The target is polyribonucleotide nucleotidyltransferase from an Erysipelotrichia bacterium, possibly just one domain of it.

Target sequence: MIMDIVREAKVGEDFEGEVVRVEDYGAFVRLFGEVDGLCHVSRLGWDYINKASDVVKVGDKLKVRVIEIDDHGKVKVSHREFEEKPADYVERPAKVEHTDRPDNFHKGPRKFHK

Starting binder sequence: NKKKKLARKIRQIILEMGERSKAEEAERKLKERGIDVRIIEDRFGDYFVEIRIPADATLEELISILEAVLEVLREFDEEENIEFVEDLLARLRD

Co-folded model of the target and the binder:
Amino acid sequence: MIMDIVREAKVGEDFEGEVVRVEDYGAFVRLFGEVDGLCHVSRLGWDYINKASDVVKVGDKLKVRVIEIDDHGKVKVSHREFEEKPADYVERPAKVEHTDRPDNFHKGPRKFHK
Amino acid sequence: NKKKKLARKIRQIILEMGERSKAEEAERKLKERGIDVRIIEDRFGDYFVEIRIPADATLEELISILEAVLEVLREFDEEENIEFVEDLLARLRD
Repeated sequence: MIMDIVREAKVGEDFEGEVVRVEDYGAFVRLFGEVDGLCHVSRLGWDYINKASDVVKVGDKLKVRVIEIDDHGKVKVSHREFEEKPADYVERPAKVEHTDRPDNFHKGPRKFHK
Repeated sequence: NKKKKLARKIRQIILEMGERSKAEEAERKLKERGIDVRIIEDRFGDYFVEIRIPADATLEELISILEAVLEVLREFDEEENIEFVEDLLARLRD
């Protein structure tokens, strides 16, 4: 199969990766082969976290979702989607400066079809 | 209450800036506003700013710091960082 030469991550893809490096700003998670994704500290949980080392260690296994791949192929991932969101979390985009009502359509993250 | 508990947890805010020149400009503007900030460089060539919150900051002082951070971030069109800070502000004002 000539189609299997190079594997690339895709936005929306889920992995159970291994934490290979921990910094104050985030954790690098091995996705496959030698491809790592950065999980920023704000993406390690829904509650506030000061430093990634407060919640993860090198060697930990962590479920992550690819949320962005930049022009240089650097992969950003998020873990918090696999944890329960706090009841007091604001779900509305901040770009809309007024929110009269929550919404009029079902805008679920899982309601896409091809 | 919940916002005082959250405010006591917040000791630093670390924001991804990407390029060095952007991080340096953000640092300069934040320092001009009296905000304790430093640049962190990772080994992959990405740059972050670390904003330190005084241990004795009141809720109002924390909100004021975050509002100033937000004003600076808007000059850079840093949408993800803006959303993160706006979410924190919403929770602190709730």

All structures and effects on binding described here are a prediction model's estimates, and none has been measured.

## Mutant 1: I10W, E86W

With I10W in a binder loop and E86W in helix 4, the mutant ranks about level with the starting design, which serves as the reference. The model cannot place either binder reliably on the target, so the tryptophans have no contacts to interpret. Neither is kept.

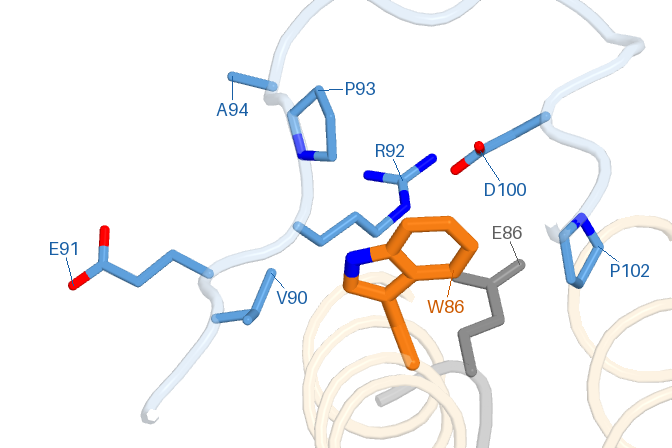
E86W near target Val90 to Ala94, with the old side chain in gray, the new one in orange and target residues in blue. These views use one predicted model apiece and draw its polar contacts as dashes; the text follows the consensus of the predictions, so the two can differ.

## Mutant 2: I14L, F84D

Combining I14L in strand 1 with F84D in helix 4 ranks worse, and both are dropped. Leucine is a conservative replacement, while aspartate swaps an aromatic ring for a small charged group. The binding mode remains uncertain, so contacts offer no explanation.

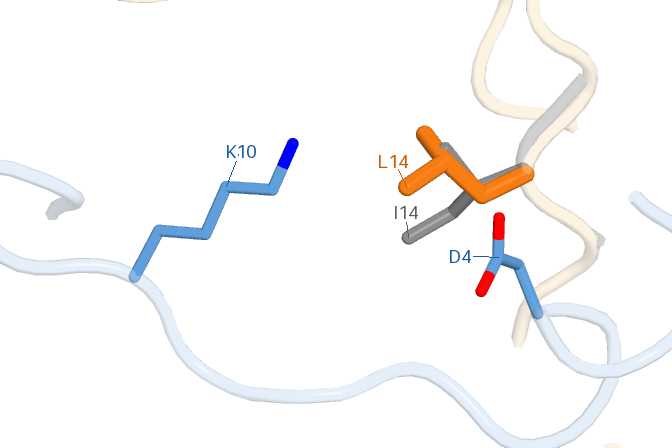
I14L with target Asp4 and Lys10, the old binder overlaid on the new pose.

## Mutant 3: E79Q

E79Q, in helix 4, makes little difference to the prediction. It removes a negative charge while preserving the side chain's size, and the binder still finds no definite site. Glu79 stays.

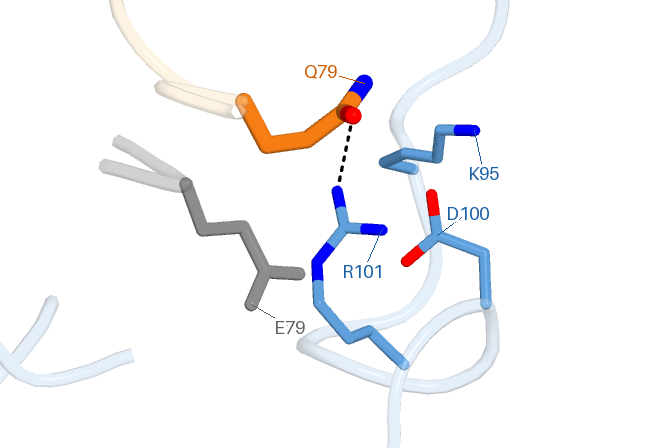
E79Q with target Lys95, Asp100 and Arg101.

## Mutant 4: E16N, R91F

The pair E16N (strand 1) and R91F (helix 4) comes out behind in the prediction. Each removes a charge, but without a dependable complex neither can be tied to the result. The starting design remains the reference.

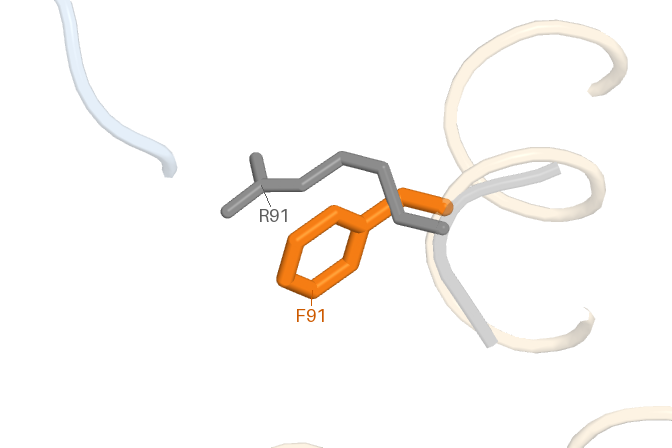
R91F, with the old binder overlaid on the new pose and no target residue near enough to draw.

## Mutant 5: E86F

E86F, in helix 4, is predicted to bind more tightly and becomes the reference. The model now settles on a binding mode, with binder Phe86 against Arg92 and Pro93 in a long target loop. A phenyl ring plausibly suits the proline ring and the nonpolar part of the arginine. Tryptophan brought no such gain in mutant 1, either because of its bulk or because I10W accompanied it.

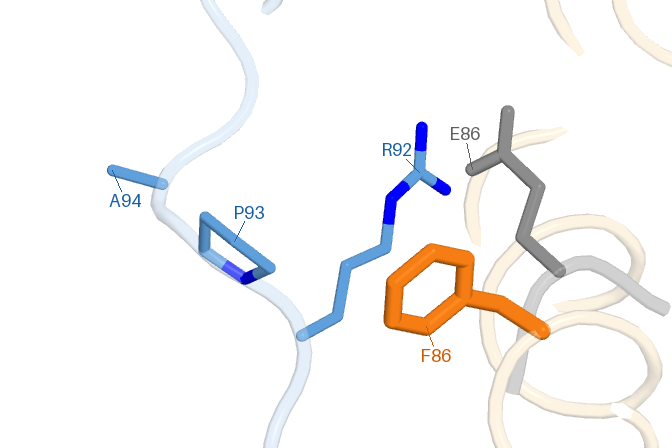
E86F with target Arg92, Pro93 and Ala94.

## Mutant 6: Q12Y, E83M

Q12Y in strand 1, together with E83M in helix 4, ranks worse and is not kept. In the reference, binder Gln12 hydrogen bonds through its backbone to target Tyr48 and also bonds to the backbone of target Asn50, while binder Glu83 rests against target Arg92. The mutant's placement is uncertain again. Either polar residue may matter, but this test cannot separate them.

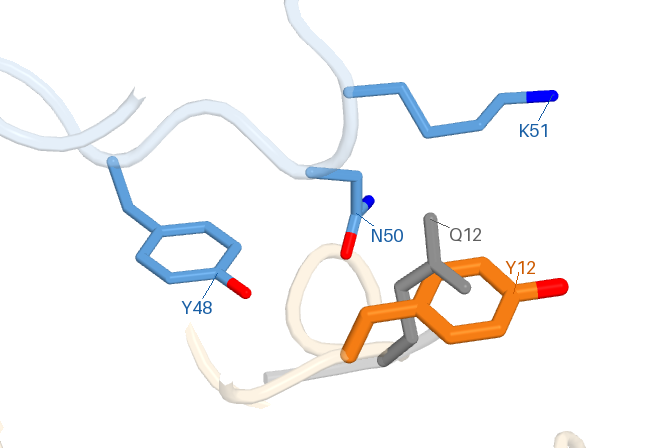
Q12Y with target Tyr48, Asn50 and Lys51.

## Mutant 7: F48H

F48H, in strand 3, comes out far ahead in the prediction and is carried forward. Binder Phe48 touched target Tyr25 and His40, whereas the smaller, more polar histidine touches only Tyr25.

Elsewhere, the backbones of binder Gln12 and Arg43 gain hydrogen bonds to target Asn50 and Tyr25, respectively. Binder Phe86 trades target Pro93 for Val90, and binder Glu80 is no longer near the similarly charged target Glu68. Histidine may let the whole binder seat better, since its own contacts do not explain so large a gain.

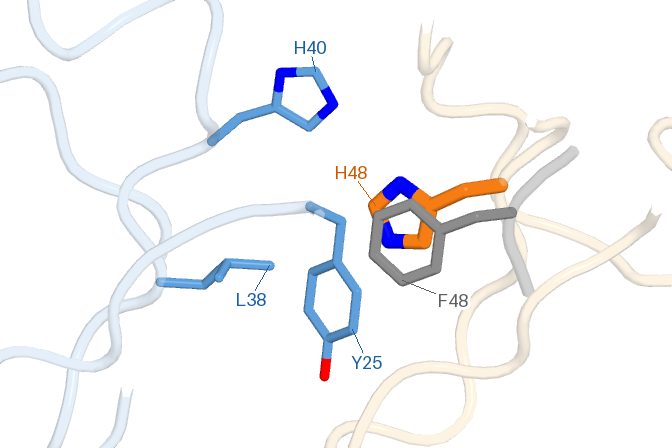
F48H with target Tyr25, Leu38 and His40.

## Mutant 8: Q12E, D42G, D46V, R91L

This mutant carries Q12E, D42G and D46V, in strands 1, 2 and 3, plus R91L in helix 4. It ranks far worse, and all are discarded.

In the reference, binder Gln12 bonds to target Tyr48 and Asn50, and binder Asp42 lies against target Tyr25. Binder Arg91 forms a salt bridge with target Asp47 and a hydrogen bond to the backbone of target Trp46. The mutant has no reliable placement. Any relief from removing binder Asp46, which sits near the acidic target Asp70, appears to be outweighed.

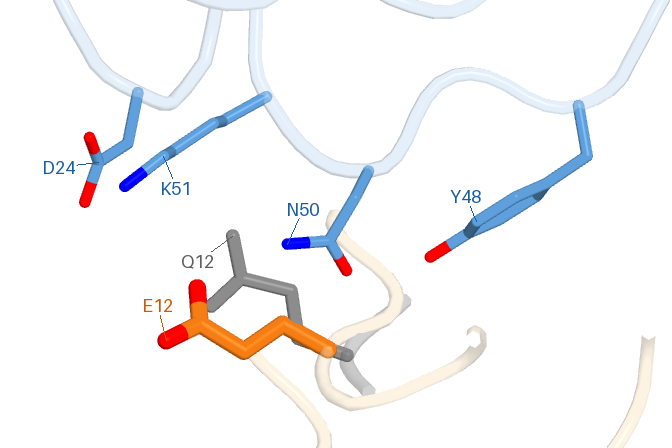
Q12E with target Asp24, Tyr48, Asn50 and Lys51, the mutant overlaid on the earlier design's pose.

## Mutant 9: E16Q

The prediction is essentially unchanged by E16Q in strand 1. Binder Glu16 forms a salt bridge with target Lys76, while the neutral glutamine leans on target His40 instead, and binder Phe86 regains target Pro93. The salt bridge therefore seems replaceable. The reference keeps Glu16.

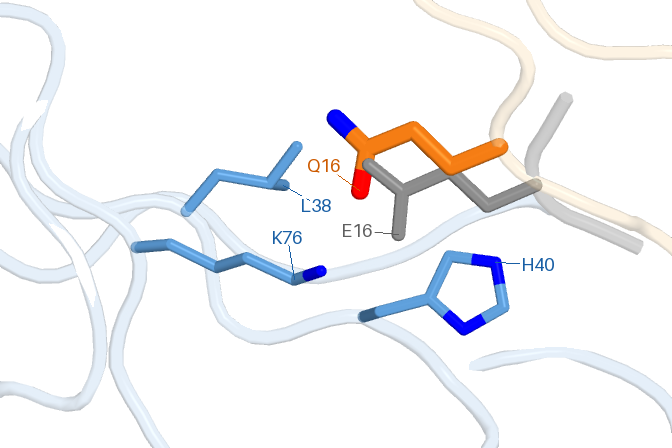
E16Q with target Leu38, His40 and Lys76.

## Mutant 10: I10F, E16Y, D42L, R74Q

Together, I10F (loop), E16Y (strand 1), D42L (strand 2) and R74Q (helix 3) fall far behind in the prediction, and none is retained. In the reference, binder Ile10 touches target Tyr48, binder Glu16 pairs with target Lys76, and binder Asp42 meets target Tyr25. Binder Arg74 is near target Arg92, a possible repulsion.

The model can no longer position the mutant with confidence. Binder Asp42 is also replaced in mutant 8, which makes it a suspect, though no mutant tests it alone.

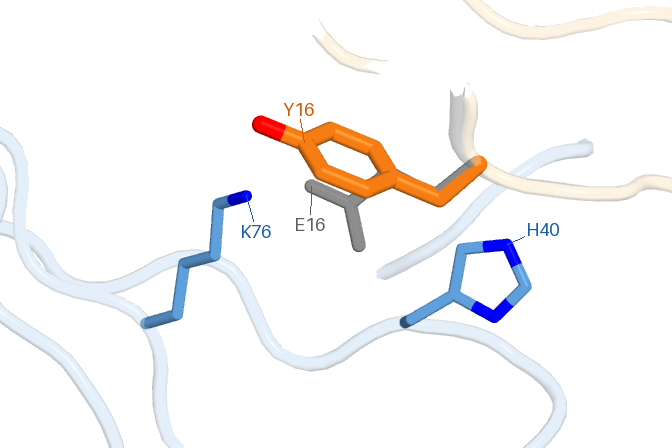
E16Y with target His40 and Lys76, the mutant overlaid on the earlier design's pose.

## Mutant 11: R91M

With R91M in helix 4, the binder is predicted to bind more weakly, so Arg91 stays. Methionine replaces neither the salt bridge to target Asp47 nor the hydrogen bond to the target Trp46 backbone, and finds no lasting partner. The binder moves, and its Phe86 and Asp87 lose contacts along target Tyr89 and Val90. A nonpolar side chain seems poorly suited to this acidic neighborhood.

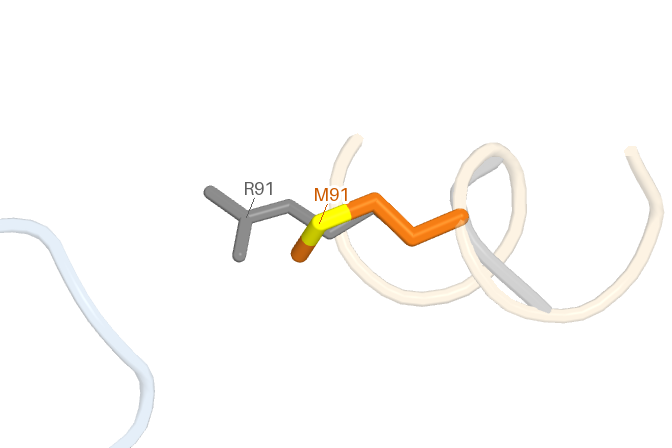
R91M, with the old binder overlaid on the new pose and no target residue within drawing range.

## Mutant 12: R11K, E16D

R11K, in the loop before strand 1, and E16D, within that strand, rank better together and give the new reference. Binder Lys11 rests against target Asn50, where Arg11 made a backbone hydrogen bond. The shorter Asp16 keeps the salt bridge to target Lys76 with less direct packing.

The binder repositions, weakening or losing its links from Gln12 to target Asn50 and from Phe86 and Asp87 to target Val90. These contacts do not account for the gain.

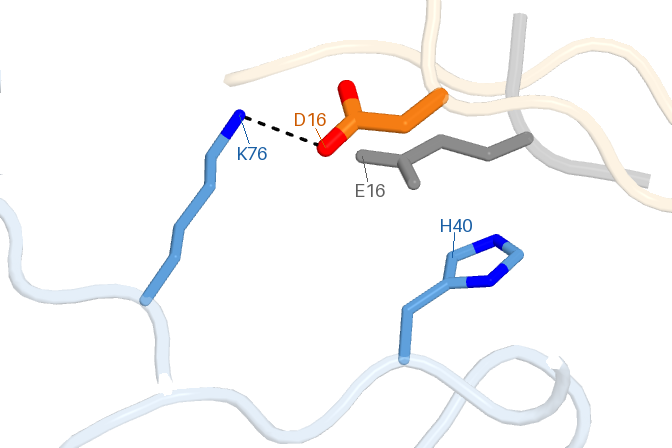
E16D with target His40 and Lys76.

## Mutant 13: F84Y

Tighter binding is predicted for F84Y in helix 4, and the mutation is kept. Both rings lie against Ser42 in a target helix. The added hydroxyl may suit this polar spot, although no new hydrogen bond appears to support that explanation.

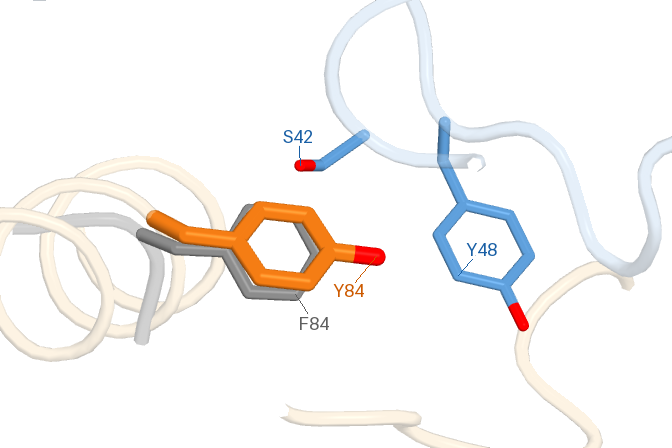
F84Y with target Ser42 and Tyr48.

## Mutant 14: F44M, D87N, L88I, A90R

F44M, in the loop between strands 2 and 3, joins D87N, L88I and A90R in helix 4. The mutant comes out ahead in the prediction and becomes the reference.

Binder Met44 preserves the phenylalanine's contacts with target Phe28, Leu38 and Lys74, including its backbone hydrogen bond, but not with Gly37. Binder Asn87 adds packing against target Val90 while touching Tyr89 and bonding to the Val90 backbone. Binder Ile88, like the leucine, meets target Tyr48. Where Ala90 touched target Val90, binder Arg90 reaches target Asp88 for a salt bridge and a hydrogen bond to its backbone.

Among other changes, binder Lys11 gains a backbone bond to target Asn50, and binder Arg91 loses its bond to target Trp46. Adding a positive charge and removing a negative one near target Asp88 plausibly helps, but no single mutation can take the credit.

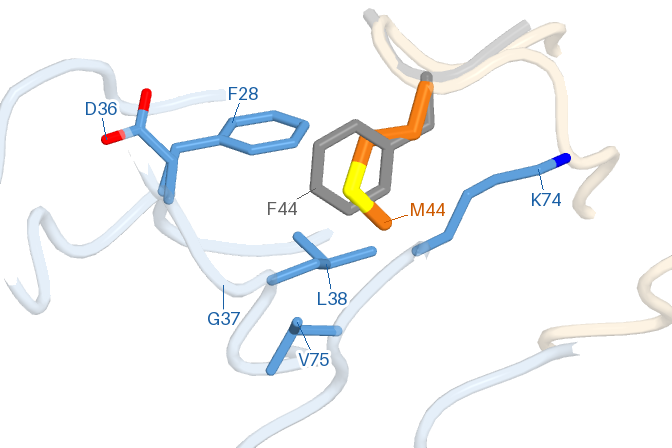
F44M with target Phe28, Gly37, Leu38 and Lys74.

## Mutant 15: I13V, L15S, G45L, F86M

The combination of I13V and L15S (strand 1), G45L (strand 3) and F86M (helix 4) ranks far worse and is set aside. In the reference, binder Ile13 lies against target Tyr48, and binder Phe86 covers target Val90 and Pro93. Binder Leu15 and Gly45 only graze target His40 and Lys74, respectively.

The mutant lacks a well-defined binding mode. Smaller side chains in strand 1, crowding at the former glycine or loss of the phenyl ring could each contribute.

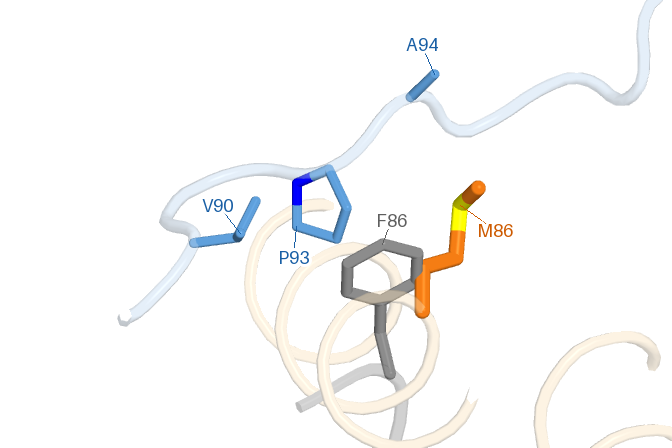
F86M with target Val90, Pro93 and Ala94, the mutant overlaid on the earlier design's pose.

## Mutant 16: K9R, D46S, Y84E, N87Q

Weaker binding is predicted when K9R (helix 1) and D46S (strand 3) are combined with Y84E and N87Q (helix 4), so the reference stands. Binder Arg9 bonds to the backbone of target Tyr48, which lysine only brushed. Binder Glu84 and Gln87 keep their predecessors' contacts.

Binder Ser46 escapes the negative charge of target Asp70 but gives up salt bridges to target Lys74 and Lys76. The binder also moves, breaking the salt bridge from its Glu83 to target Arg80 and the backbone bond from its Lys11 to target Asn50. The lost charge pairs are a plausible cause, though the acid at binder position 84 could also contribute.

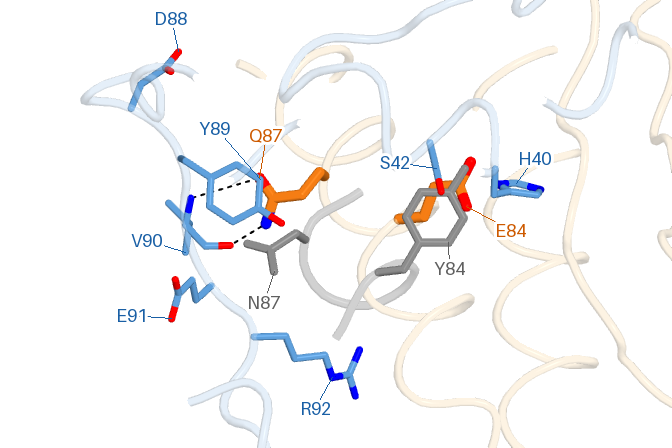
N87Q and Y84E with target His40, Ser42 and Asp88 to Arg92.

## Mutant 17: D16Y, I82Y, E83R, Y84M

D16Y in strand 1, with I82Y, E83R and Y84M in helix 4, finishes about even in the prediction and is not adopted. Binder Tyr16 packs against target Lys76 in place of the salt bridge. Binder Tyr82 reaches target Pro93 and Lys95, where isoleucine only skimmed Pro93, and binder Met84 still meets target Ser42.

The charge reversal at binder position 83 exchanges a salt bridge with target Arg80 for one with target Glu91, leaving a positive charge near Arg80. Binder Lys11 and Glu79 lose hold of target Asn50 and Arg92, respectively. Gains and losses may roughly cancel.

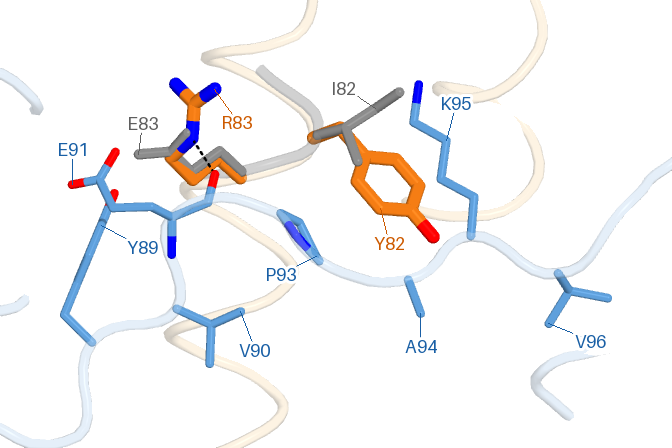
E83R and I82Y with target Tyr89, Glu91, Pro93 and Lys95.

## Mutant 18: I14L

On its own, I14L in strand 1 leaves the ranking much as it was, and Ile14 stays. Leucine keeps the contacts with target Asp24 and Tyr25 and the backbone hydrogen bond to His40, and adds target Val41. A few contacts lapse elsewhere, including binder Ile13 with target Tyr48. This tolerance hints that F84D was the liability in mutant 2, though that was a different background.

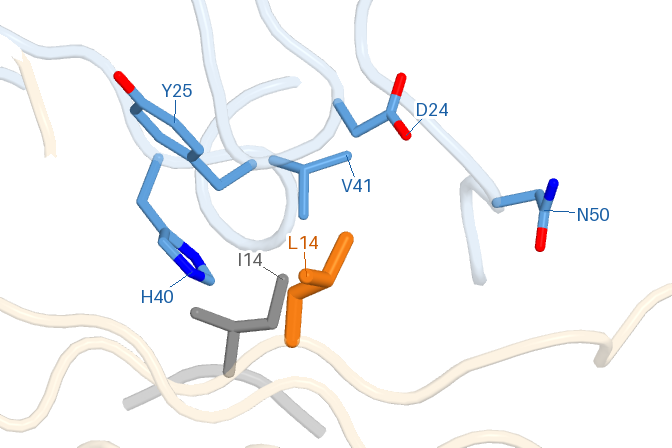
I14L with target Asp24, Tyr25, His40 and Val41.

## Mutant 19: R43I, R91Q

R43I, in the loop after strand 2, and R91Q, in helix 4, produce no clear change in predicted binding and are not kept. Binder Ile43 still touches target Arg21 and Phe28, without arginine's possible repulsion from Arg21, but loses the backbone bond to target Tyr25. Binder Gln91 gives up salt bridges to target Asp47 and Asp88 and finds no regular partner.

The effects may offset each other. Alternatively, a polar residue may suffice at binder position 91 now that binder Arg90 pairs with target Asp88.

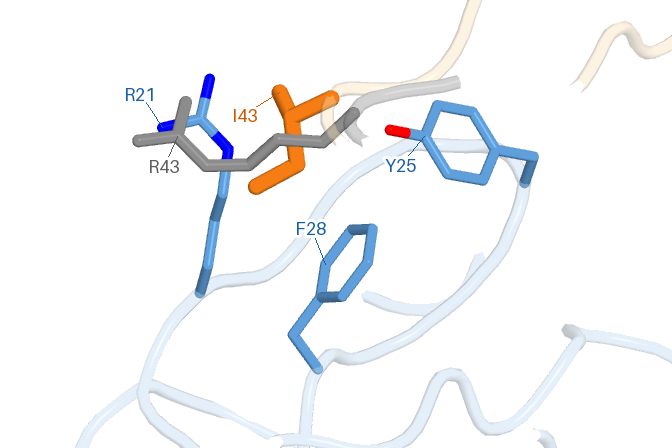
R43I with target Arg21, Tyr25 and Phe28.

## Final design

Mutant 14 is the best design overall. It carries R11K, E16D, F44M, F48H, F84Y, E86F, D87N, L88I and A90R, ranks far better than the start, and has a confidently predicted interface.

Final binder sequence: NKKKKLARKIKQIILDMGERSKAEEAERKLKERGIDVRIIEDRMGDYHVEIRIPADATLEELISILEAVLEVLREFDEEENIEYVFNILRRLRD

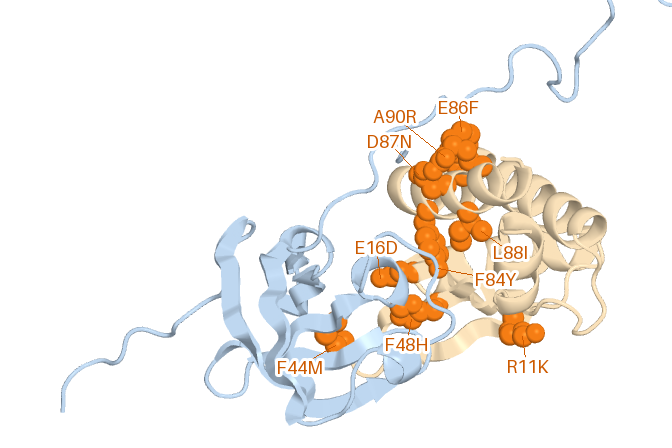
The final complex, with the target in pale blue, the binder in pale orange and side chains that differ from the start as orange spheres.

## What the target wants

The predictions favor a binder that engages the target with both its strands and helix 4. Binder Lys11, Gln12 and Ile14 supply backbone hydrogen bonds to target Asn50, Tyr48 and His40. Nonpolar side chains at binder positions 10, 13 and 88 surround target Tyr48, and binder Met44 covers target Phe28 and Leu38.

The clearest preferences come from single mutations. Histidine is strongly favored over phenylalanine at binder position 48, beside target Tyr25. Phenylalanine is favored over glutamate at binder position 86, by target Pro93, and tyrosine over phenylalanine at binder position 84, by target Ser42.

Complementary charges complete the modelled interface, though most are not tested alone. Binder Asp16 and Asp46 face the target's Lys74 and Lys76 patch. Binder Glu79, Glu80 and Glu83 pair with target Arg92, Arg43 and Arg80, respectively, and binder Arg90 and Arg91 serve the acidic target Asp88 and Asp47. Binder position 16 is fairly tolerant, and position 14 accepts leucine as well as isoleucine.

The predictions argue against a nonpolar residue at binder position 91. More tentatively, because the evidence comes from combined mutations, they disfavor an acid at binder position 84 and replacing binder Gln12, Asp42 or Asp46. Every mutant that changes several strand residues at once ranks far worse, so the predictions favor altering that face one residue at a time.